Refining a nanobody against the ClpP protease subunit

The starting design is a 118-residue nanobody set against the strands and C-terminal tail of its target, the ATP-dependent Clp protease proteolytic subunit (ClpP).

Target sequence: MSFVPMVIEQTNLGERSYDIYSRLLKDRIIMLNSEVTDESASTVIAQLLFLESQFPDKDINFYINSPGGSITAGMAIYDTMQYIKPDVSTICVGLAASMGSFLLSSGAKGKRFALPNSEILIHQPSVYGGFKGQATDIKIHTDWLLKTKDKLTKIYSNNTGQSIEKLESDMERDFFMSAEESKNYGLIDEILIR

Starting nanobody: QVKLEESGGGLVQAGGSLRLSCAASGSISLNSLMGWFRQAPGKEREFVADILLVTGGTYYADSVKGRFTIYRDNYKNTVYLQMNSLKPEDTAVYYCNARDISTREDYWGQGTQVTVSS

Predicted complex (target, then binder):
């Protein structure tokens, strides 16, 4: 059983009660606080589309604390972020790794943020458990993975201004960055310090 | 519009404590940083502490870390600064600030005087 915390807001018309996620959504805030899965992506996408339908010209605030996960689920979120009319601002809190850092860097230019103690990680895509089947099947999946790697790398290059060659080298293995390193790398635009 | 009202300032001896309050009228977006700056006479205004309303995450200037604590109430309309182990160099006018992250709009209070005597 999971609890959704309730919060109370004082308004000019009296007291209002919300579950926490509904209260956040009222302020156009979407949280990704988990692995990127078909389920978490579906929820994020539904919220993006809903917020667009309410106010297509107001920014959406996408908070990310995620180790990453499914590439196809992450791409679905990415495509939706680029498709909808509102700018999607991204904010890293805690960790943005793998598809989490991909989504972080894909926020609207000038509106990609991190808290000062955030950690950001990029690396090439991988497949847990490997590929199985006859030689032809393995080749099909390997070709897909390599094509996907190229696509993600090109998007990272556009988001950061880094060359394809540098990204390929840096992403060969896990590449950890502080918030400051990530800003210098071009993954974010500003660290939220005062 | 949002209005910020500070209270709790005053005169205190070195080593003492004060608690500042910042009450916000109107609705502040949870996509905001809310916190405190201070300005001593003849000096530039400097950051003290803030809290990101959506996460509750806090951040402190090095000069106050370990002595000051920022927190909010359950309703998120009031932010407090508990100031312990006060030193004469903490003497300043303390200003409450709220900043919407997306729009970058800032709201400032009028300030409250804190004076720490030796």
């Amino acid at each position: 059983m999971s609890f959704v915390p309730m919060v109370i807001e004082q308004t000019n018309l009296g007291e209002r009660s919300y579950d926490i996620y509904s209260r956040l959504l009222k302020d156009r805030i979407i949280m990704l606080n988990s692995e990127v899965t078909d389920e978490s992506a579906s929820t994020v996408i539904a919220q993006l589309l809903f917020l667009e339908s309410q106010f297509p010209d107001k920014d959406i605030n996408f908070y990310i604390n995620s180790p990453g996960g499914s590439i196809t689920a992450g791409m679905a979120i990415y495509d939706t972020m680029q498709y909808i009319k509102p700018d999607v601002s991204t904010i890293c809190v805690g960790l943005a790794a793998s598809m989490g850092s991909f989504l972080l860097s894909s926020g609207a230019k000038g509106k990609r943020f991190a808290l000062p103690n955030s950690e950001i990680l990029i690396h090439q895509p991988s497949v847990y458990g490997g590929f199985k089947g006859q030689a032809t099947d393995i080749k099909i999946h390997t070709d897909w993975l390599l094509k996907t790697k190229d696509k993600l790398t090109k998007i990272y290059s556009n988001n950061t201004g880094q060359s394809i060659e540098k990204l390929e080298s840096d992403m060969e293995r896990d590449f950890f960055m502080s918030a400051e390193e990530s800003k210098n790398y071009g993954l974010i635009d500003e660290i939220l310090i005062r | 519009q949002v209005k910020l009202e500070e209270s709790g300032g005053g005169l205190v001896q070195a080593g003492g404590s004060l608690r500042l309050s910042c009450a916000a009228s109107g609705s502040i977006s949870l996509n905001s940083l809310m916190g405190w700056f201070r300005q001593a006479p003849g000096k530039e205004r400097e950051f003290v502490a803030d809290i990101l309303l959506v996460t509750g995450g806090t951040y402190y200037a090095d000069s106050v870390k370990g002595r000051f604590t920022i927190y909010r109430d359950n309703y998120k309309n009031t932010v407090y600064l508990q100031m312990n182990s006060l030193k004469p160099e903490d003497t300043a006018v303390y200003y409450c600030n709220a900043r919407d992250i997306s729009t970058r709009e800032d709201y400032w209070g009028q300030g409250t005087q804190v004076t720490v005597s030796s």

All structures here, and all effects of changes on binding, are computed rather than measured. Numbering runs sequentially along each chain, not by an antibody scheme.

In CDR1, Leu30 rests on target Arg23 and Leu24, and Asn31 hydrogen-bonds to target Asn61 and Tyr63. CDR2 covers a largely hydrophobic surface that includes target Ile29, Tyr63 and Leu115, while CDR3 reaches target Phe113, Glu190 and Leu192. The target's last residue, Arg194, lies against the nanobody's Leu33, Phe37 and Phe47. Each mutant is made from, and compared with, the best design so far, called the incumbent.

The first mutant has aspartate in place of Gly56, a CDR2 residue with no lasting target contact. Predicted binding is essentially unchanged, and the starting design stays. The aspartate finds no partner either, which probably explains its lack of effect.

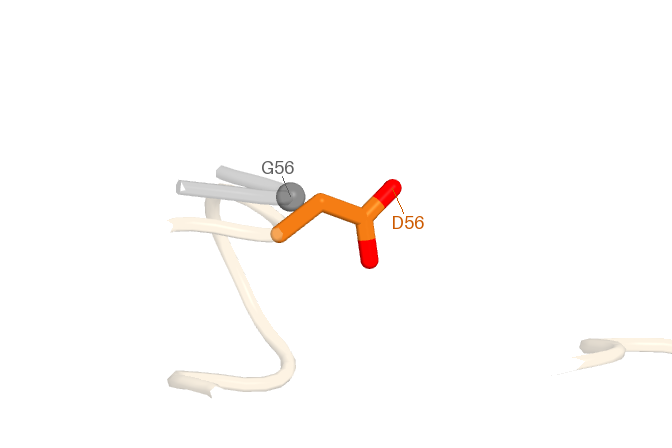
Aspartate in place of Gly56, with the old residue gray and the new orange; target residues, blue in close-ups, are too distant to appear. These views use one predicted model apiece and draw its polar contacts as dashes; some don't hold up in repeat predictions, and the text doesn't count them.

Next comes glutamine in place of Arg99, a CDR3 residue that forms a salt bridge with target Glu190. The prediction is about level, so arginine remains. Glutamine gives up the bridge and only grazes target Arg194, suggesting that this charge pair contributes little.

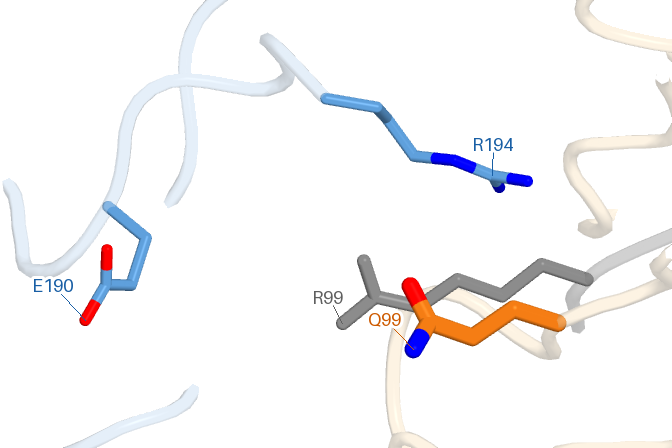
Glutamine in place of Arg99, with target Glu190 and Arg194.

A double mutant carries tyrosine in place of Leu30 and serine in place of Arg104. Leu30 touches target Arg23 and Leu24 and makes a backbone hydrogen bond to target Asp27; Arg104 pairs with target Glu190 and bonds to the backbone of target Gly110. The pair is computed to be neutral and is not kept. Tyrosine preserves the leucine's contacts, whereas serine makes no steady ones. Nanobody Val54 gains target Met31, and Ser102 switches its hydrogen bond from target Asp59 to Asn61, perhaps offsetting the loss.

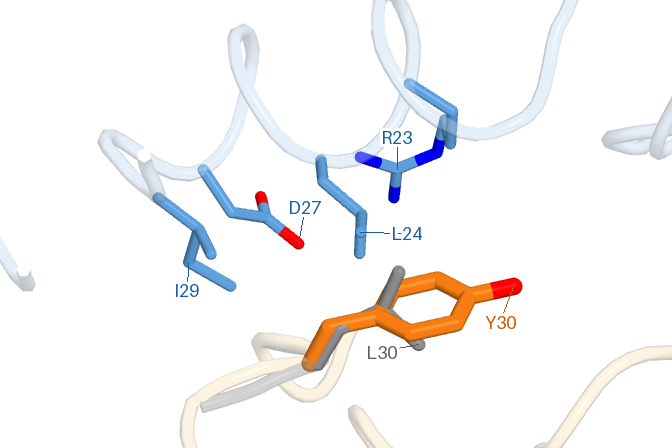
Tyrosine in place of Leu30, with target Arg23, Leu24, Asp27 and Ile29.

Aspartate in place of the noncontacting Gly56 now accompanies leucine in place of Arg99, the partner of target Glu190. Predicted binding hardly moves, and the incumbent stands. Leucine lies against target Arg194, and nanobody Arg104 also loses its bridge to target Glu190. Both bridges thus appear dispensable in this setting.

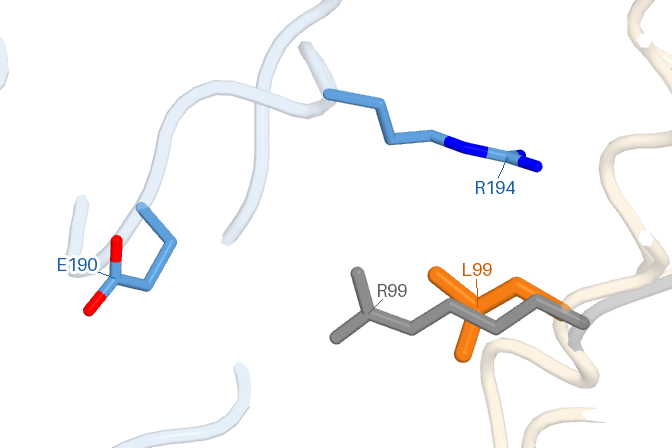
Leucine in place of Arg99, with target Glu190 and Arg194.

Another mutant has histidine in place of Asn31 and phenylalanine in place of Arg99. The asparagine touches target Ile29 and bonds to target Asn61 and Tyr63, while the arginine pairs with target Glu190. This mutant comes out ahead in the prediction and becomes the incumbent. Histidine keeps both hydrogen bonds and adds packing against target Tyr63 and Ile91. Phenylalanine meets target Arg194, whose salt bridge passes from nanobody Asp50 to Asp106, and nanobody Leu52 gains target Tyr63. The rings probably fill the interface more completely, though neither can be credited alone.

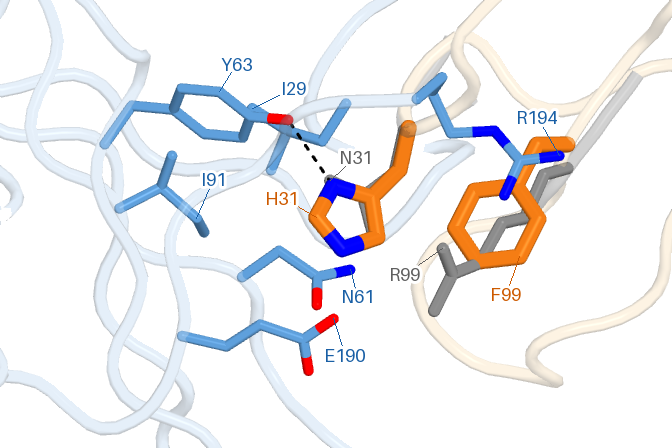
Histidine in place of Asn31 and phenylalanine in place of Arg99, with target Ile29, Asn61, Tyr63, Ile91, Glu190 and Arg194.

In CDR3, threonine in place of Asn97 is paired with histidine in place of Arg104. The old residues hydrogen-bond to target Arg194 and bridge to target Glu190, respectively. Predicted binding is much weaker, and both changes are dropped. Threonine retains the hydrogen bond, but histidine has no stable contact. The lost bridge may matter more in this incumbent, but its earlier loss was tolerated, so the contacts do not fully explain the fall.

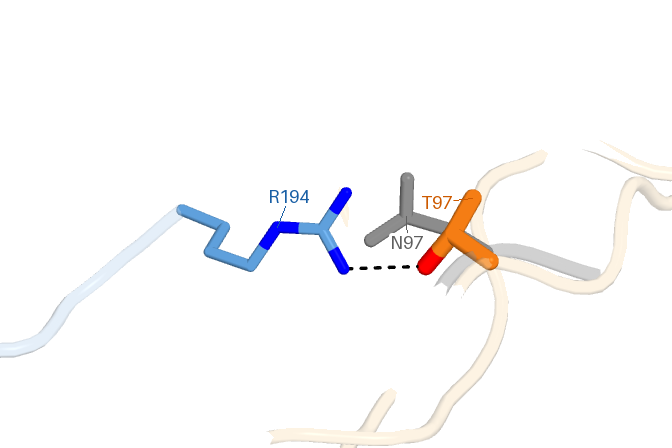
Threonine in place of Asn97, with target Arg194.

Histidine in place of Arg104, the partner of target Glu190, is also tried with isoleucine in place of Thr55, which touches target Tyr63. The combination is computed to be unfavorable and is set aside. Isoleucine trades target Tyr63 for Val93, and histidine again lacks a partner. Suspicion falls on the histidine shared by these two mutants, although neither isolates it.

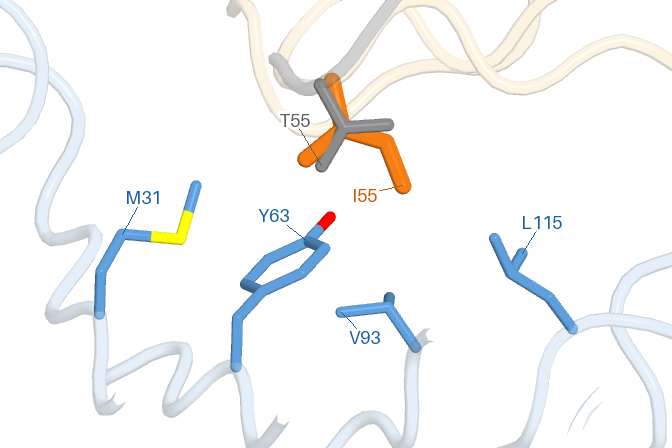
Isoleucine in place of Thr55, with target Met31, Tyr63, Val93 and Leu115.

The next mutant puts histidine in place of Leu30, which contacts target Arg23 and Asp27, and lysine in place of Leu52, which lies on target Tyr63 and Leu115. It comes out far behind in the prediction and is discarded. No reliable bound arrangement emerges. Burying a lysine's charge on a hydrophobic surface is a plausible cause, but the histidine may contribute.

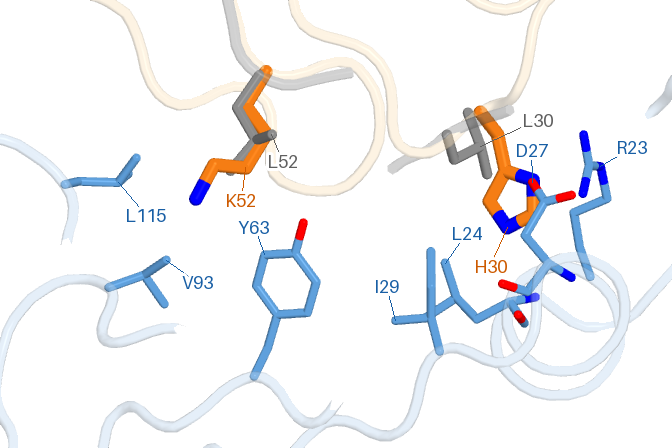
Histidine in place of Leu30 and lysine in place of Leu52, overlaid on the incumbent's pose with target Arg23, Leu24, Asp27, Ile29, Tyr63, Val93 and Leu115.

Serine in place of Gly57 alters a CDR2 position with no persistent target contact. Predicted binding is stronger, and the serine is carried forward. It only brushes target Leu115, which seems too little to explain the gain; replacing a flexible glycine may also steady the loop.

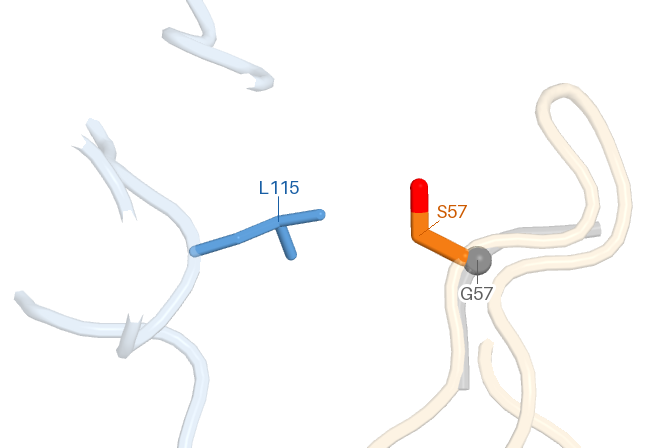
Serine in place of Gly57, with target Leu115.

Arginine in place of Ser29, which grazes target Asp27, comes with methionine in place of Tyr59, which rests on target Pro116. Together they are computed to be strongly unfavorable, and neither is retained. Both new residues keep those contacts, but the nanobody shifts and its Ser102 loses a hydrogen bond to target Asn61. The shift may account for the cost, though which change drives it is unclear.

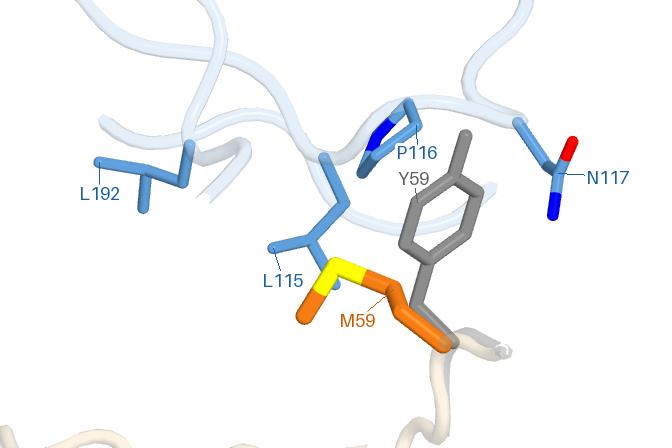
Methionine in place of Tyr59, with target Leu115, Pro116, Asn117 and Leu192.

Tryptophan in place of Leu52 changes the side chain lying on target Tyr63 and Leu115. Predicted binding is far weaker, so leucine stays. The mutant cannot be placed on the target with confidence. Since tryptophan is also hydrophobic, the likely trouble is its bulk.

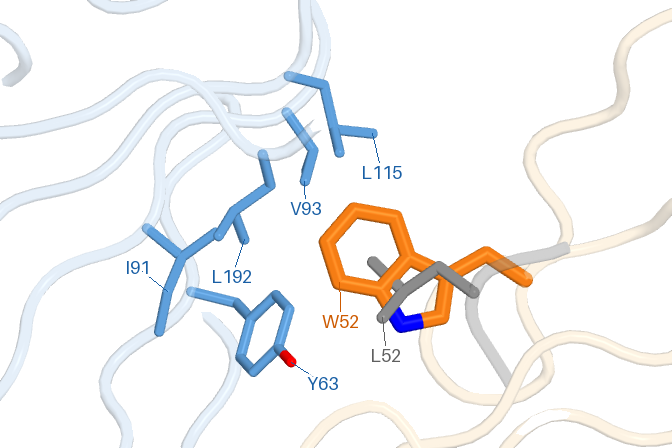
Tryptophan in place of Leu52, with target Tyr63, Ile91, Val93, Leu115 and Leu192.

Valine in place of Thr55 exchanges a hydroxyl for a methyl in a residue that now touches target Tyr63 and Val93. The mutant roughly ties in the prediction, leaving the incumbent as it is. Valine makes only glancing contact with target Met31 and Val93, so its added hydrophobicity apparently goes unused.

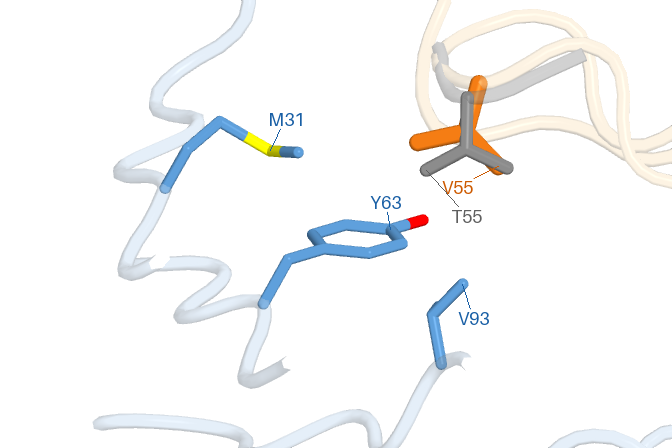
Valine in place of Thr55, with target Met31, Tyr63 and Val93.

In CDR1, valine in place of Leu30 joins lysine in place of His31. The leucine contacts target Arg23 and Asp27; the histidine sits among target Ile29, Asn61, Tyr63 and Ile91. The prediction puts this mutant far behind, and it is dropped. Its position on the target is uncertain. A flexible, charged lysine probably cannot reproduce the ring's packing and two hydrogen bonds, although the shorter valine may share the blame.

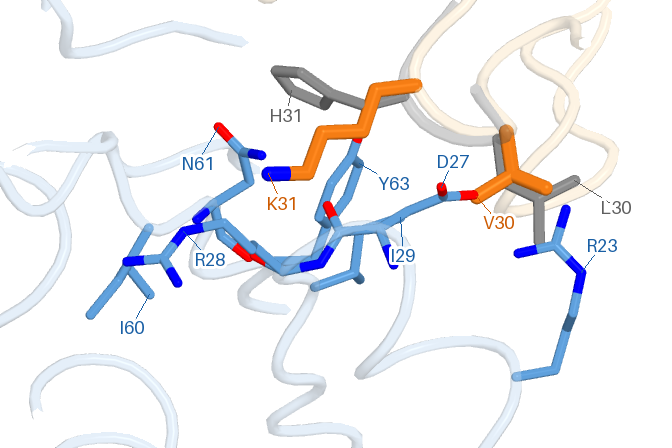
Lysine in place of His31 and valine in place of Leu30, overlaid on the incumbent's pose with target Arg23, Asp27, Arg28, Ile29, Ile60, Asn61 and Tyr63.

Alanine in place of Val54 is combined with valine in place of Thr55. Val54 touches target Ile29 and Tyr63, and Thr55 touches target Tyr63 and Val93. The pair is computed to be favorable and gives a new incumbent. Ala54 keeps target Tyr63, Val55 settles against target Met31, Tyr63 and Val93, and nanobody Leu30 regains target Leu24. Because Val55 alone was neutral, the gain depends on the alanine, which may make room for its neighbor to pack.

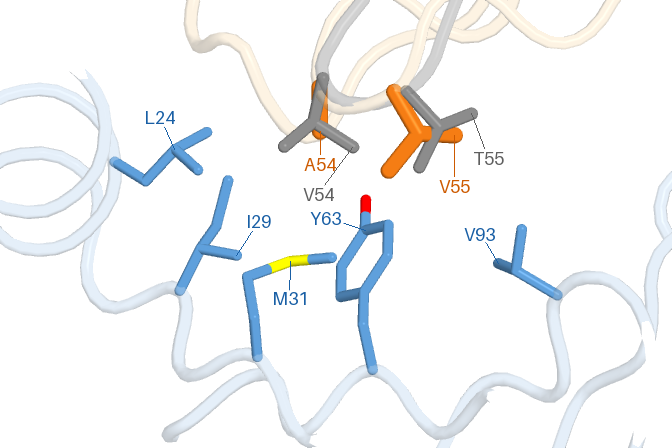
Alanine in place of Val54 and valine in place of Thr55, with target Leu24, Ile29, Met31, Tyr63 and Val93.

A further mutant has methionine in place of Ser57, which brushes target Val93 and Leu115, and tyrosine in place of Ser102, which hydrogen-bonds to target Asn61. Predicted binding is much weaker, and both serines stay. No dependable complex is obtained; either larger side chain might crowd the interface.

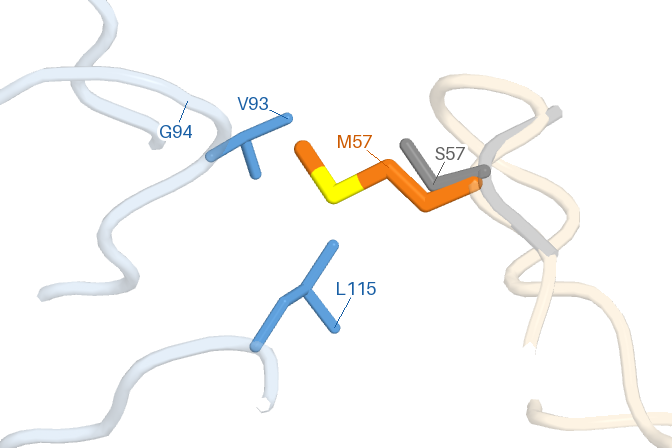
Methionine in place of Ser57, overlaid on the incumbent's pose with target Val93, Gly94 and Leu115.

The best design therefore carries five changes: His31, Ala54, Val55, Ser57 and Phe99. Its interface is modelled with confidence, and its predicted binding is far stronger than that of the starting design.

Final nanobody: QVKLEESGGGLVQAGGSLRLSCAASGSISLHSLMGWFRQAPGKEREFVADILLAVGSTYYADSVKGRFTIYRDNYKNTVYLQMNSLKPEDTAVYYCNAFDISTREDYWGQGTQVTVSS

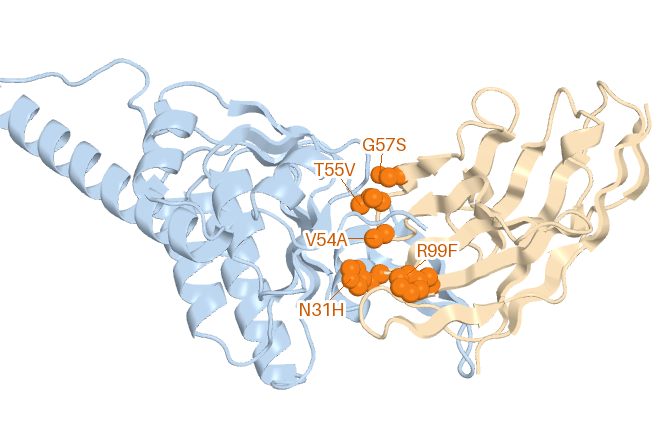
The final complex, with the target pale blue, the nanobody pale orange and the changed side chains as orange spheres.

Against this target, the predictions favor a close fit around its Tyr63. On the nanobody, that means a ring that both packs and hydrogen-bonds at 31, a leucine-sized hydrophobe at 52, a small residue at 54 beside valine at 55, and serine at 57. Around target Arg194, the favored design supplies nonpolar packing from Leu33, Phe37, Phe47 and Phe99, a hydrogen bond from Asn97 and a countercharge from Asp106. Nanobody Leu30, Tyr59 and Ile101 extend the packing, though several of these supporting positions were never varied. Position 99 needs no positive charge, and 56 tolerates aspartate.

The predictions most clearly disfavor tryptophan's bulk at nanobody position 52. On the less certain evidence of paired changes, they also argue against lysine at 31 or 52, histidine at 104, large side chains at 57 and 102 together, and arginine at 29 combined with methionine at 59.